# Mutating a nanobody against an Alcaligenaceae copper-binding protein

The target was a copper-binding protein from Alcaligenaceae, or possibly one domain of it: MKKALLGLLLAAGSTVAFGQAVGSGKGEVRRIDTAKSTIAIKHGEIADLGLPAVTLVYDIPANLLSGIKPGDKVSFTAKHENKKYIITEIKK

The starting binder was a nanobody (VHH) of 123 residues: DVQLVESGGGLVQPGGSLRLSCAASGRTFSLDDMGWFRQAPGKEREFIGAIRLSDGEIYYALSEYGRFTISRDNSKNTLYLQMNSLRPEDTAVYYCAAARDEPTFSPISYDYWGQGTLVTVSS

Residues are numbered sequentially along each chain, not by an antibody scheme. All structures and binding effects here were computed, and would need experiments to confirm them.

The site lay mostly on the target's strands, where two arginines, R30 and R31, sat near A40, T55 and V57. In the starting model, binder D33 (CDR1) and E102 (CDR3) formed salt bridges with target R31. In CDR2, binder E57 paired with target R30, binder R52 lay near both arginines, and binder Y59 rested across the strands. CDR3 also supplied T104 and F105, while the framework made contact through Y60 and Y65.

Each trial mutated the incumbent, meaning the best design so far, and was compared with it.

## Trial 1: Y59D

As a result of Y59D, predicted affinity decreased. The CDR2 tyrosine had lain against target R30, R31, A40 and T55, and with aspartate the binder could not be placed reliably. An acid might seem suited to the arginines, but it probably could not replace the broad surface of the ring.

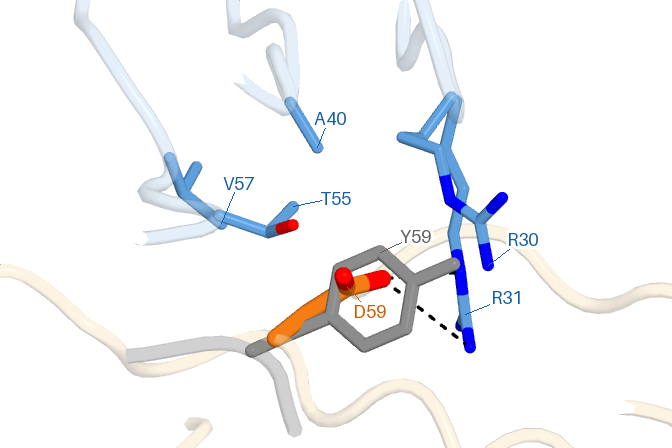
Y59D with target R30, R31, A40, T55 and V57, showing the old side chain in gray, the new one in orange and target residues in blue. Each close-up shows one of several predicted models, with close polar atoms joined by dashes; the text goes by what most predictions agree on, which may be fewer bonds.

## Trial 2: D33V

For D33V, the modelled consequence was a loss in complex formation. Binder D33 had formed a salt bridge with target R31, and the variant had no trustworthy pose. Valine is nonpolar, so it presumably left the arginine's charge less well compensated.

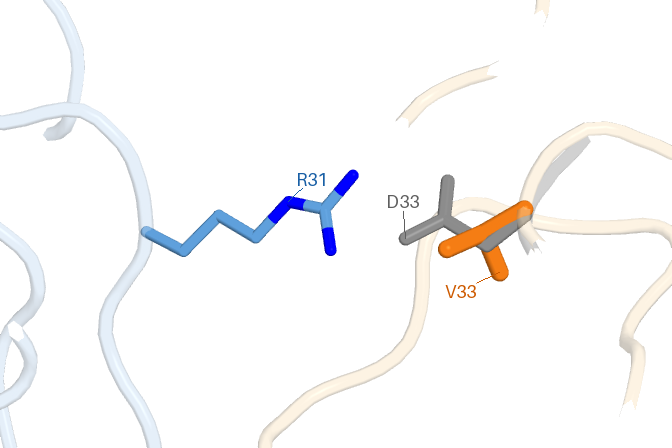
D33V laid onto the earlier design's pose, beside target R31.

## Trial 3: E57R

Predicted binding with E57R worsened. Binder E57 had paired with target R30 and hydrogen-bonded to target T55. No clear binding mode emerged for the variant, plausibly because the mutation turned an attraction to R30 into a repulsion.

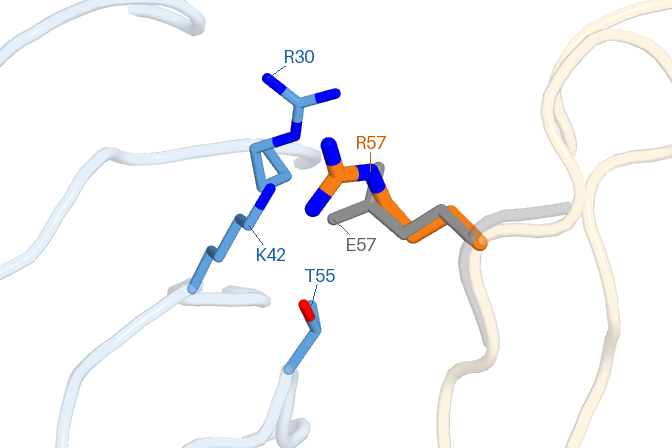
E57R laid onto the earlier pose, with target R30, K42 and T55.

## Trial 4: E57H+Y59Q

With E57H+Y59Q in place, computed binding was weaker than for the incumbent. The pair removed both the acid facing target R30 and the ring covering the strands, and the binder's position became uncertain. Either loss could have been responsible.

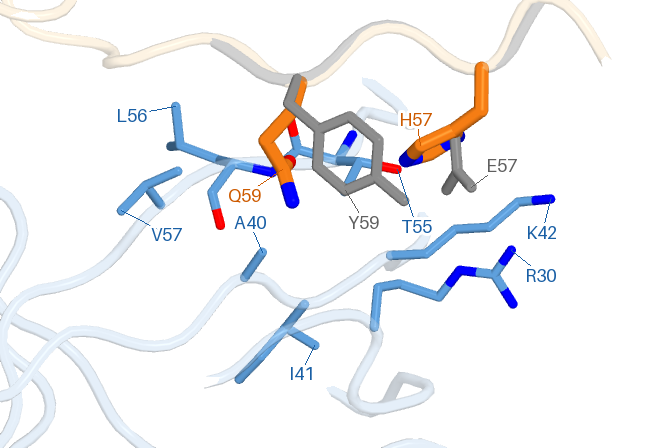
E57H+Y59Q laid onto the earlier pose, with target residues including R30, A40, T55 and V57.

## Trial 5: E57H+T104S

E57H+T104S appeared to impair binding in the model, and no dependable pose was found. Histidine, usually neutral, was probably a poor substitute in the salt bridge to target R30. Binder T104 had touched and hydrogen-bonded to target D33, and serine kept its hydroxyl but lacked the methyl. The effects could not be separated, and the starting design remained the incumbent.

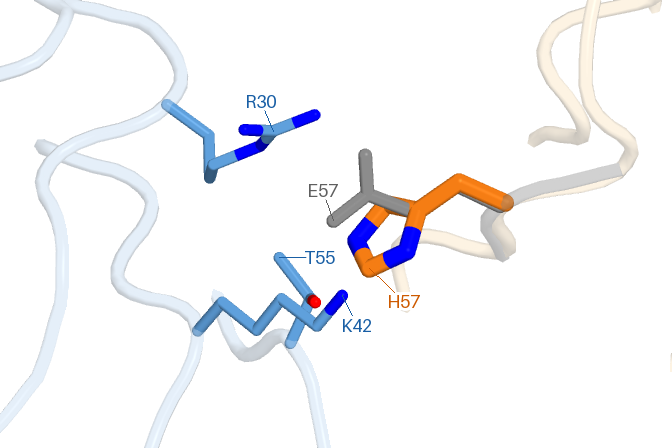
E57H laid onto the earlier pose, near target R30, K42 and T55.

## Trial 6: R52D

Predicted affinity following R52D turned out higher. This CDR2 arginine had held a positive charge close to target R30 and R31, whereas aspartate formed a salt bridge with R31. Elsewhere, binder D55 gained a salt bridge to target R30, and binder P103 a backbone hydrogen bond to target R31.

Replacing repulsion with attraction probably helped the surrounding loops settle against the arginines. R52D was carried forward.

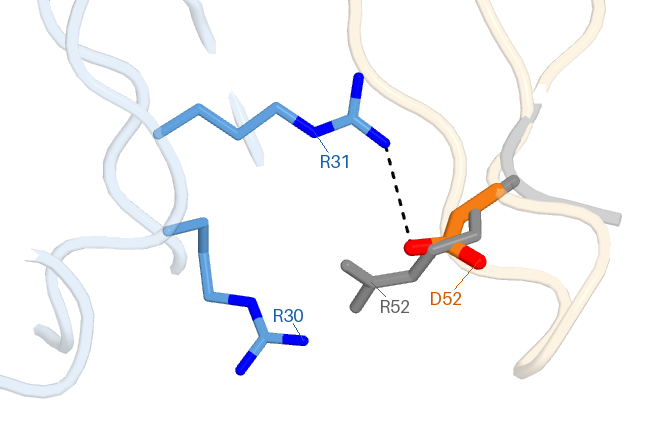
R52D beside target R30 and R31.

## Trial 7: D33L+Y59L

As a result of D33L+Y59L, computed affinity fell. Binder L33 touched target R31 but could not pair with its charge. Binder L59 reached only target T55, giving up the tyrosine's contacts with R30, R31 and A40, and binder E102 also lost its hold on target R31. Hydrophobic bulk seemed a poor replacement for an acid and a flat ring.

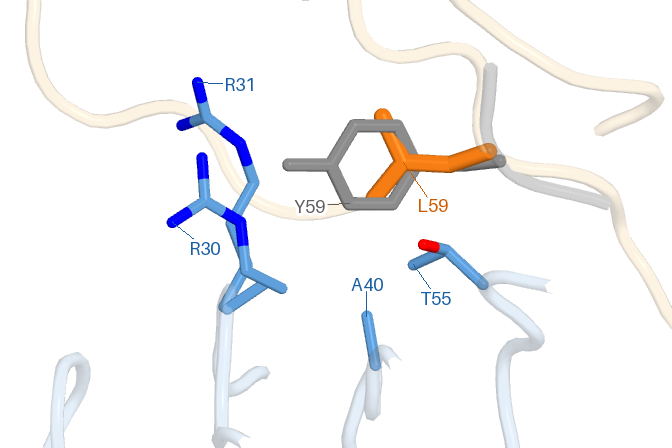
Y59L with target R30, R31, A40 and T55.

## Trial 8: E102R

E102R made no appreciable difference to predicted complex formation, and it was not kept. The CDR3 salt bridge to target R31 gave way to a positive charge near both arginines, although the side chain still leaned on R31. Binder Y60 gained contact with target V54, while binder E44 lost a salt bridge to target K36. The charge at 102 apparently mattered less than its salt bridge suggested.

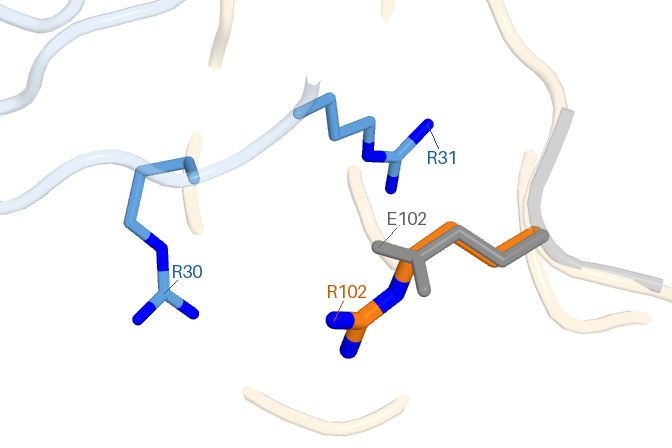
E102R beside target R30 and R31.

## Trial 9: E102R+P103G

With E102R+P103G in place, modelled binding was stronger than for the incumbent. Binder R102 lay against target R31 despite their like charges, and G103 kept the backbone hydrogen bond to that arginine. Binder E44 lost its salt bridge to target K36, and binder L62 its contact with target V57, so the contacts did not explain the gain.

Since E102R alone had been neutral, the comparison pointed to P103G, at least alongside R102. Glycine may have let CDR3 adopt a shape that proline prevented. Both mutations were carried forward.

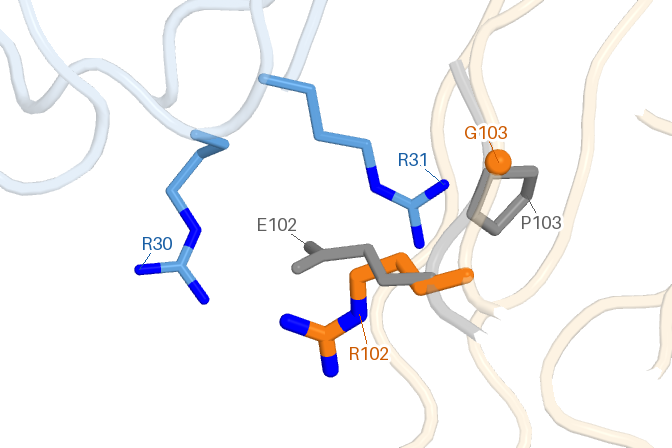
E102R+P103G with target R30 and R31.

## Trial 10: D32K+D101T

D32K+D101T appeared to have no effect on predicted binding, and the incumbent stayed. Neither position, in CDR1 and CDR3 respectively, made steady contact with the target before or after. Removing two acids and adding a base was tolerated, suggesting that the placement of charge mattered more than its total.

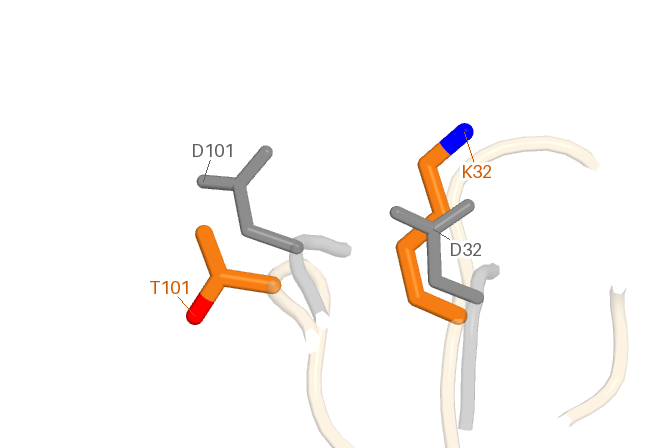
D32K+D101T, with no target residue near enough to draw.

## Trial 11: F29S+D33E

Computed affinity following F29S+D33E turned out lower. In CDR1, position 29 had no lasting target contact, and E33 retained the salt bridge to target R31. Binder Y60 even gained contact with target V54. These contacts did not account for the loss, and this trial alone could not assign it to either mutation.

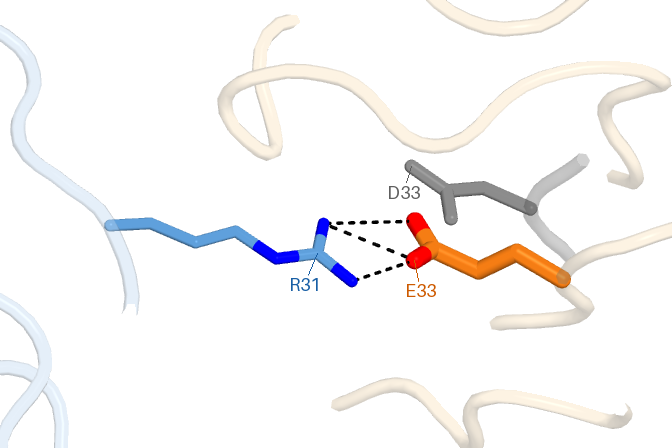
D33E beside target R31.

## Trial 12: G103T+F105Y

As a result of G103T+F105Y, predicted affinity dropped sharply. Binder Y105 kept the phenylalanine's contacts with target R31 and V57, reached target D33 and T38, and hydrogen-bonded to T38 and the backbone of T38 and I39. However, binder T103 lost the backbone hydrogen bond and only grazed target R31. Binder R102 also came near target R30, while binder E57 stopped resting against it.

Threonine may have distorted the loop, or the new hydroxyl may have been costly to bury. Extra hydrogen bonds did not ensure a better design.

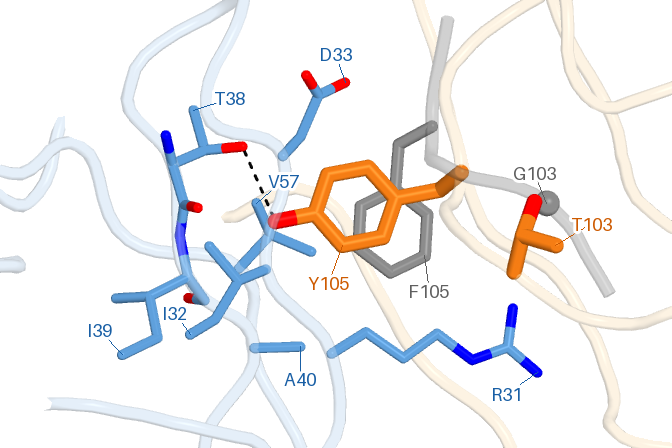
G103T+F105Y with target residues including R31, D33, T38, I39 and V57.

## Trial 13: L31I+S106A

For L31I+S106A, the modelled consequence was a gain in complex formation. In CDR3, S106 had only brushed target D33 and K36, whereas alanine settled against K36, its methyl plausibly suiting the lysine's hydrocarbon stem. Binder position 31 in CDR1 made no steady contact either way, but an indirect contribution could not be excluded. Both mutations were carried forward.

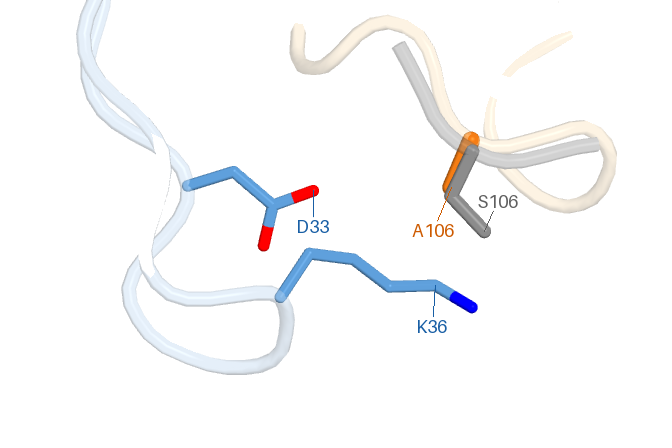
S106A with target D33 and K36.

## Trial 14: I58Q+T104R

Predicted binding with I58Q+T104R worsened greatly, and the binder had no reliable placement. Binder T104 had rested on target D33. Arginine could in principle pair with that acid, but may have been too bulky or too near target R31. Binder I58 had scarcely reached target T55, so any harm from glutamine might have come through the shape of CDR2.

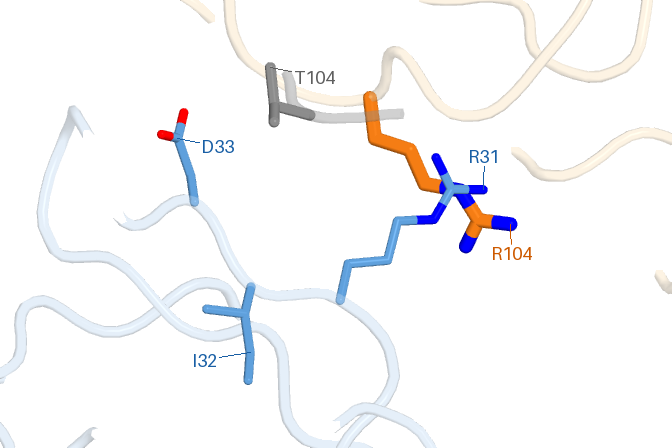
T104R laid onto the earlier pose, with target R31, I32 and D33.

## Trial 15: S109A

With S109A in place, computed binding was weaker than for the incumbent. Neither side chain at this CDR3 position made steady contact with the target, so the interface offered no explanation. The hydroxyl may have helped support the loop.

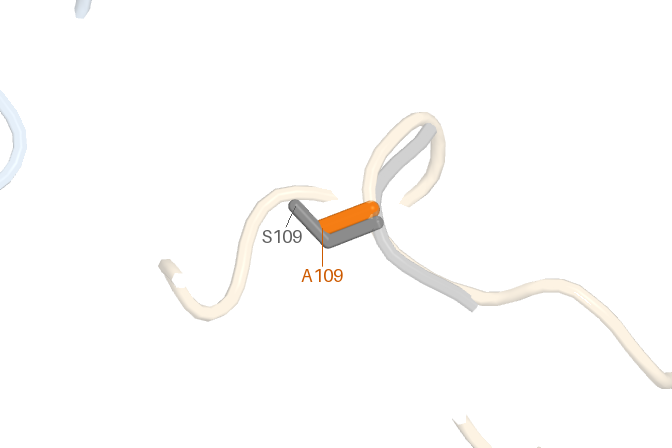
S109A, with no target residue near enough to draw.

## Trial 16: D33Q+E57Q

D33Q+E57Q appeared to impair modelled binding severely, leaving no credible pose. Binder D33 and E57 had formed salt bridges with target R31 and R30, respectively. Glutamine can form hydrogen bonds but carries no charge, so polarity alone was probably insufficient opposite the arginine pair.

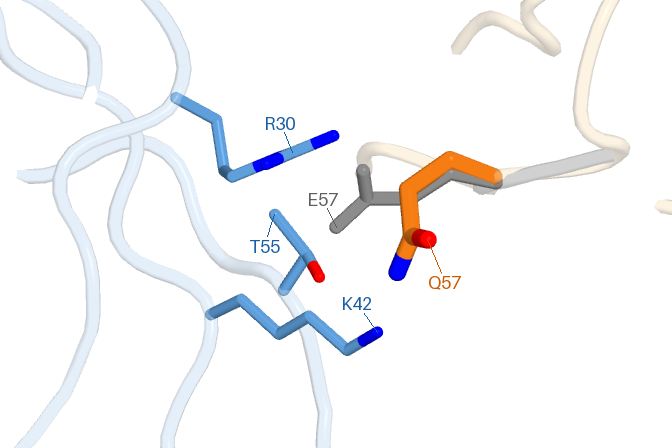
E57Q laid onto the earlier pose, with target R30, K42 and T55.

## Trial 17: D33E

Predicted affinity following D33E alone turned out much lower. The binder's salt bridge to target R31 survived, so no missing contact explained the drop. Glutamate is one methylene longer than aspartate, and may have made that bridge only with strain. The result also suggested that D33E had contributed to the loss in trial 11.

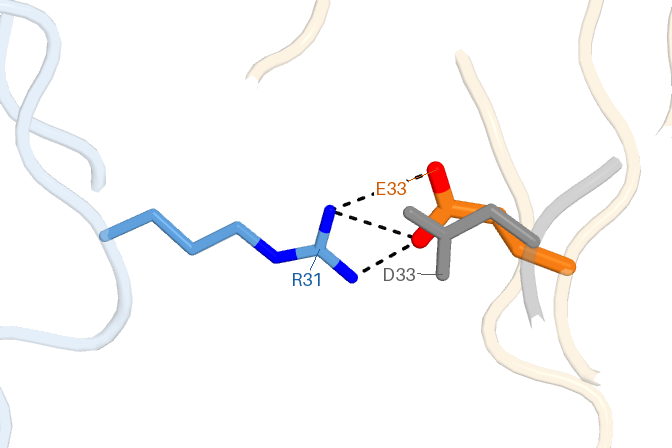
D33E with target R31.

## Trial 18: D33E+G103S

As a result of D33E+G103S, computed affinity decreased steeply. Both the salt bridge from binder position 33 and the backbone hydrogen bond from position 103 still reached target R31. Because D33E alone had caused a large loss, little could be inferred about serine except that it provided no rescue.

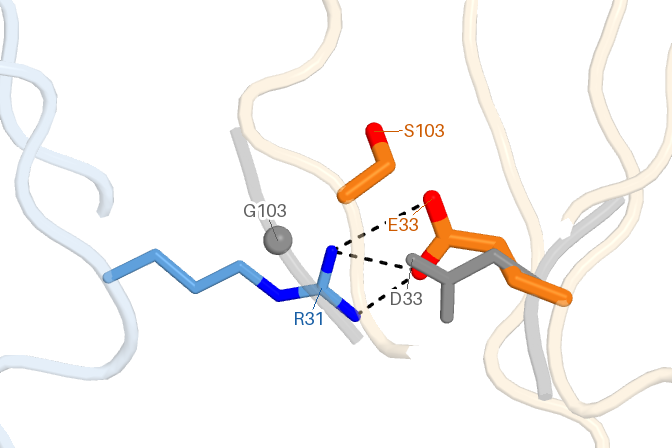
D33E+G103S beside target R31.

## Trial 19: R102K+G103A

R102K+G103A brought a loss in predicted complex formation. Binder K102 kept a positive charge near target R31 and lay against it, while A103 preserved the backbone hydrogen bond. The contacts gave no clear cause. A preference for glycine at 103 would fit the earlier trials, but the lysine could also have been responsible.

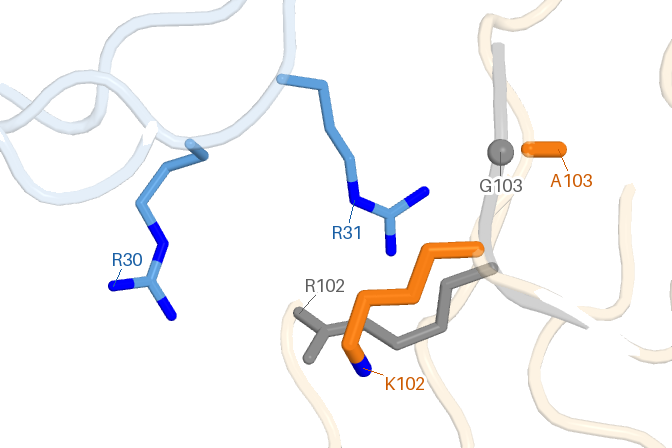
R102K+G103A with target R30 and R31.

## The final design and what the target wanted

The best design was the incumbent from trial 13, carrying L31I+R52D+E102R+P103G+S106A: DVQLVESGGGLVQPGGSLRLSCAASGRTFSIDDMGWFRQAPGKEREFIGAIDLSDGEIYYALSEYGRFTISRDNSKNTLYLQMNSLRPEDTAVYYCAAARDRGTFAPISYDYWGQGTLVTVSS

It was predicted to bind far better than the starting nanobody, with moderate confidence in the modelled interface.

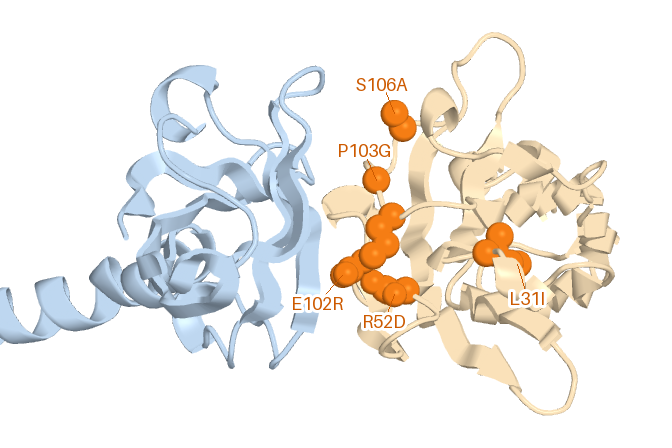
The final complex, with the target in pale blue, the binder in pale orange and side chains that differ from the start as orange spheres.

Above all, the predictions favored well-placed acids around the target's arginines: binder D33 and D52 facing target R31, and binder D55 and E57 facing target R30. Length seemed to matter too, since even glutamate fared poorly at binder position 33. An acid was not needed at 102, where arginine was tolerated.

They also favored tyrosine at binder position 59, spanning target R30, R31, A40 and T55. The preferred CDR3 had a flexible glycine at 103, threonine at 104 against target D33, phenylalanine at 105 against target R31 and V57, and a small alanine at 106 against target K36, although these positions were only mutated in pairs. The framework contacts went untested: binder Y60 paired backbone to backbone with target T55 and V57, binder L62 met target L56, Y58 and Y85, and binder Y65 covered target L51, P52, V54 and L56.

On the binder, the predictions argued against positive charge at 52 or 57, replacing D33, neutralizing E57 and giving up the ring at 59. They also counselled caution with bulkier side chains at 103 to 105, and with S109, which seemed to matter without any steady contact with the target.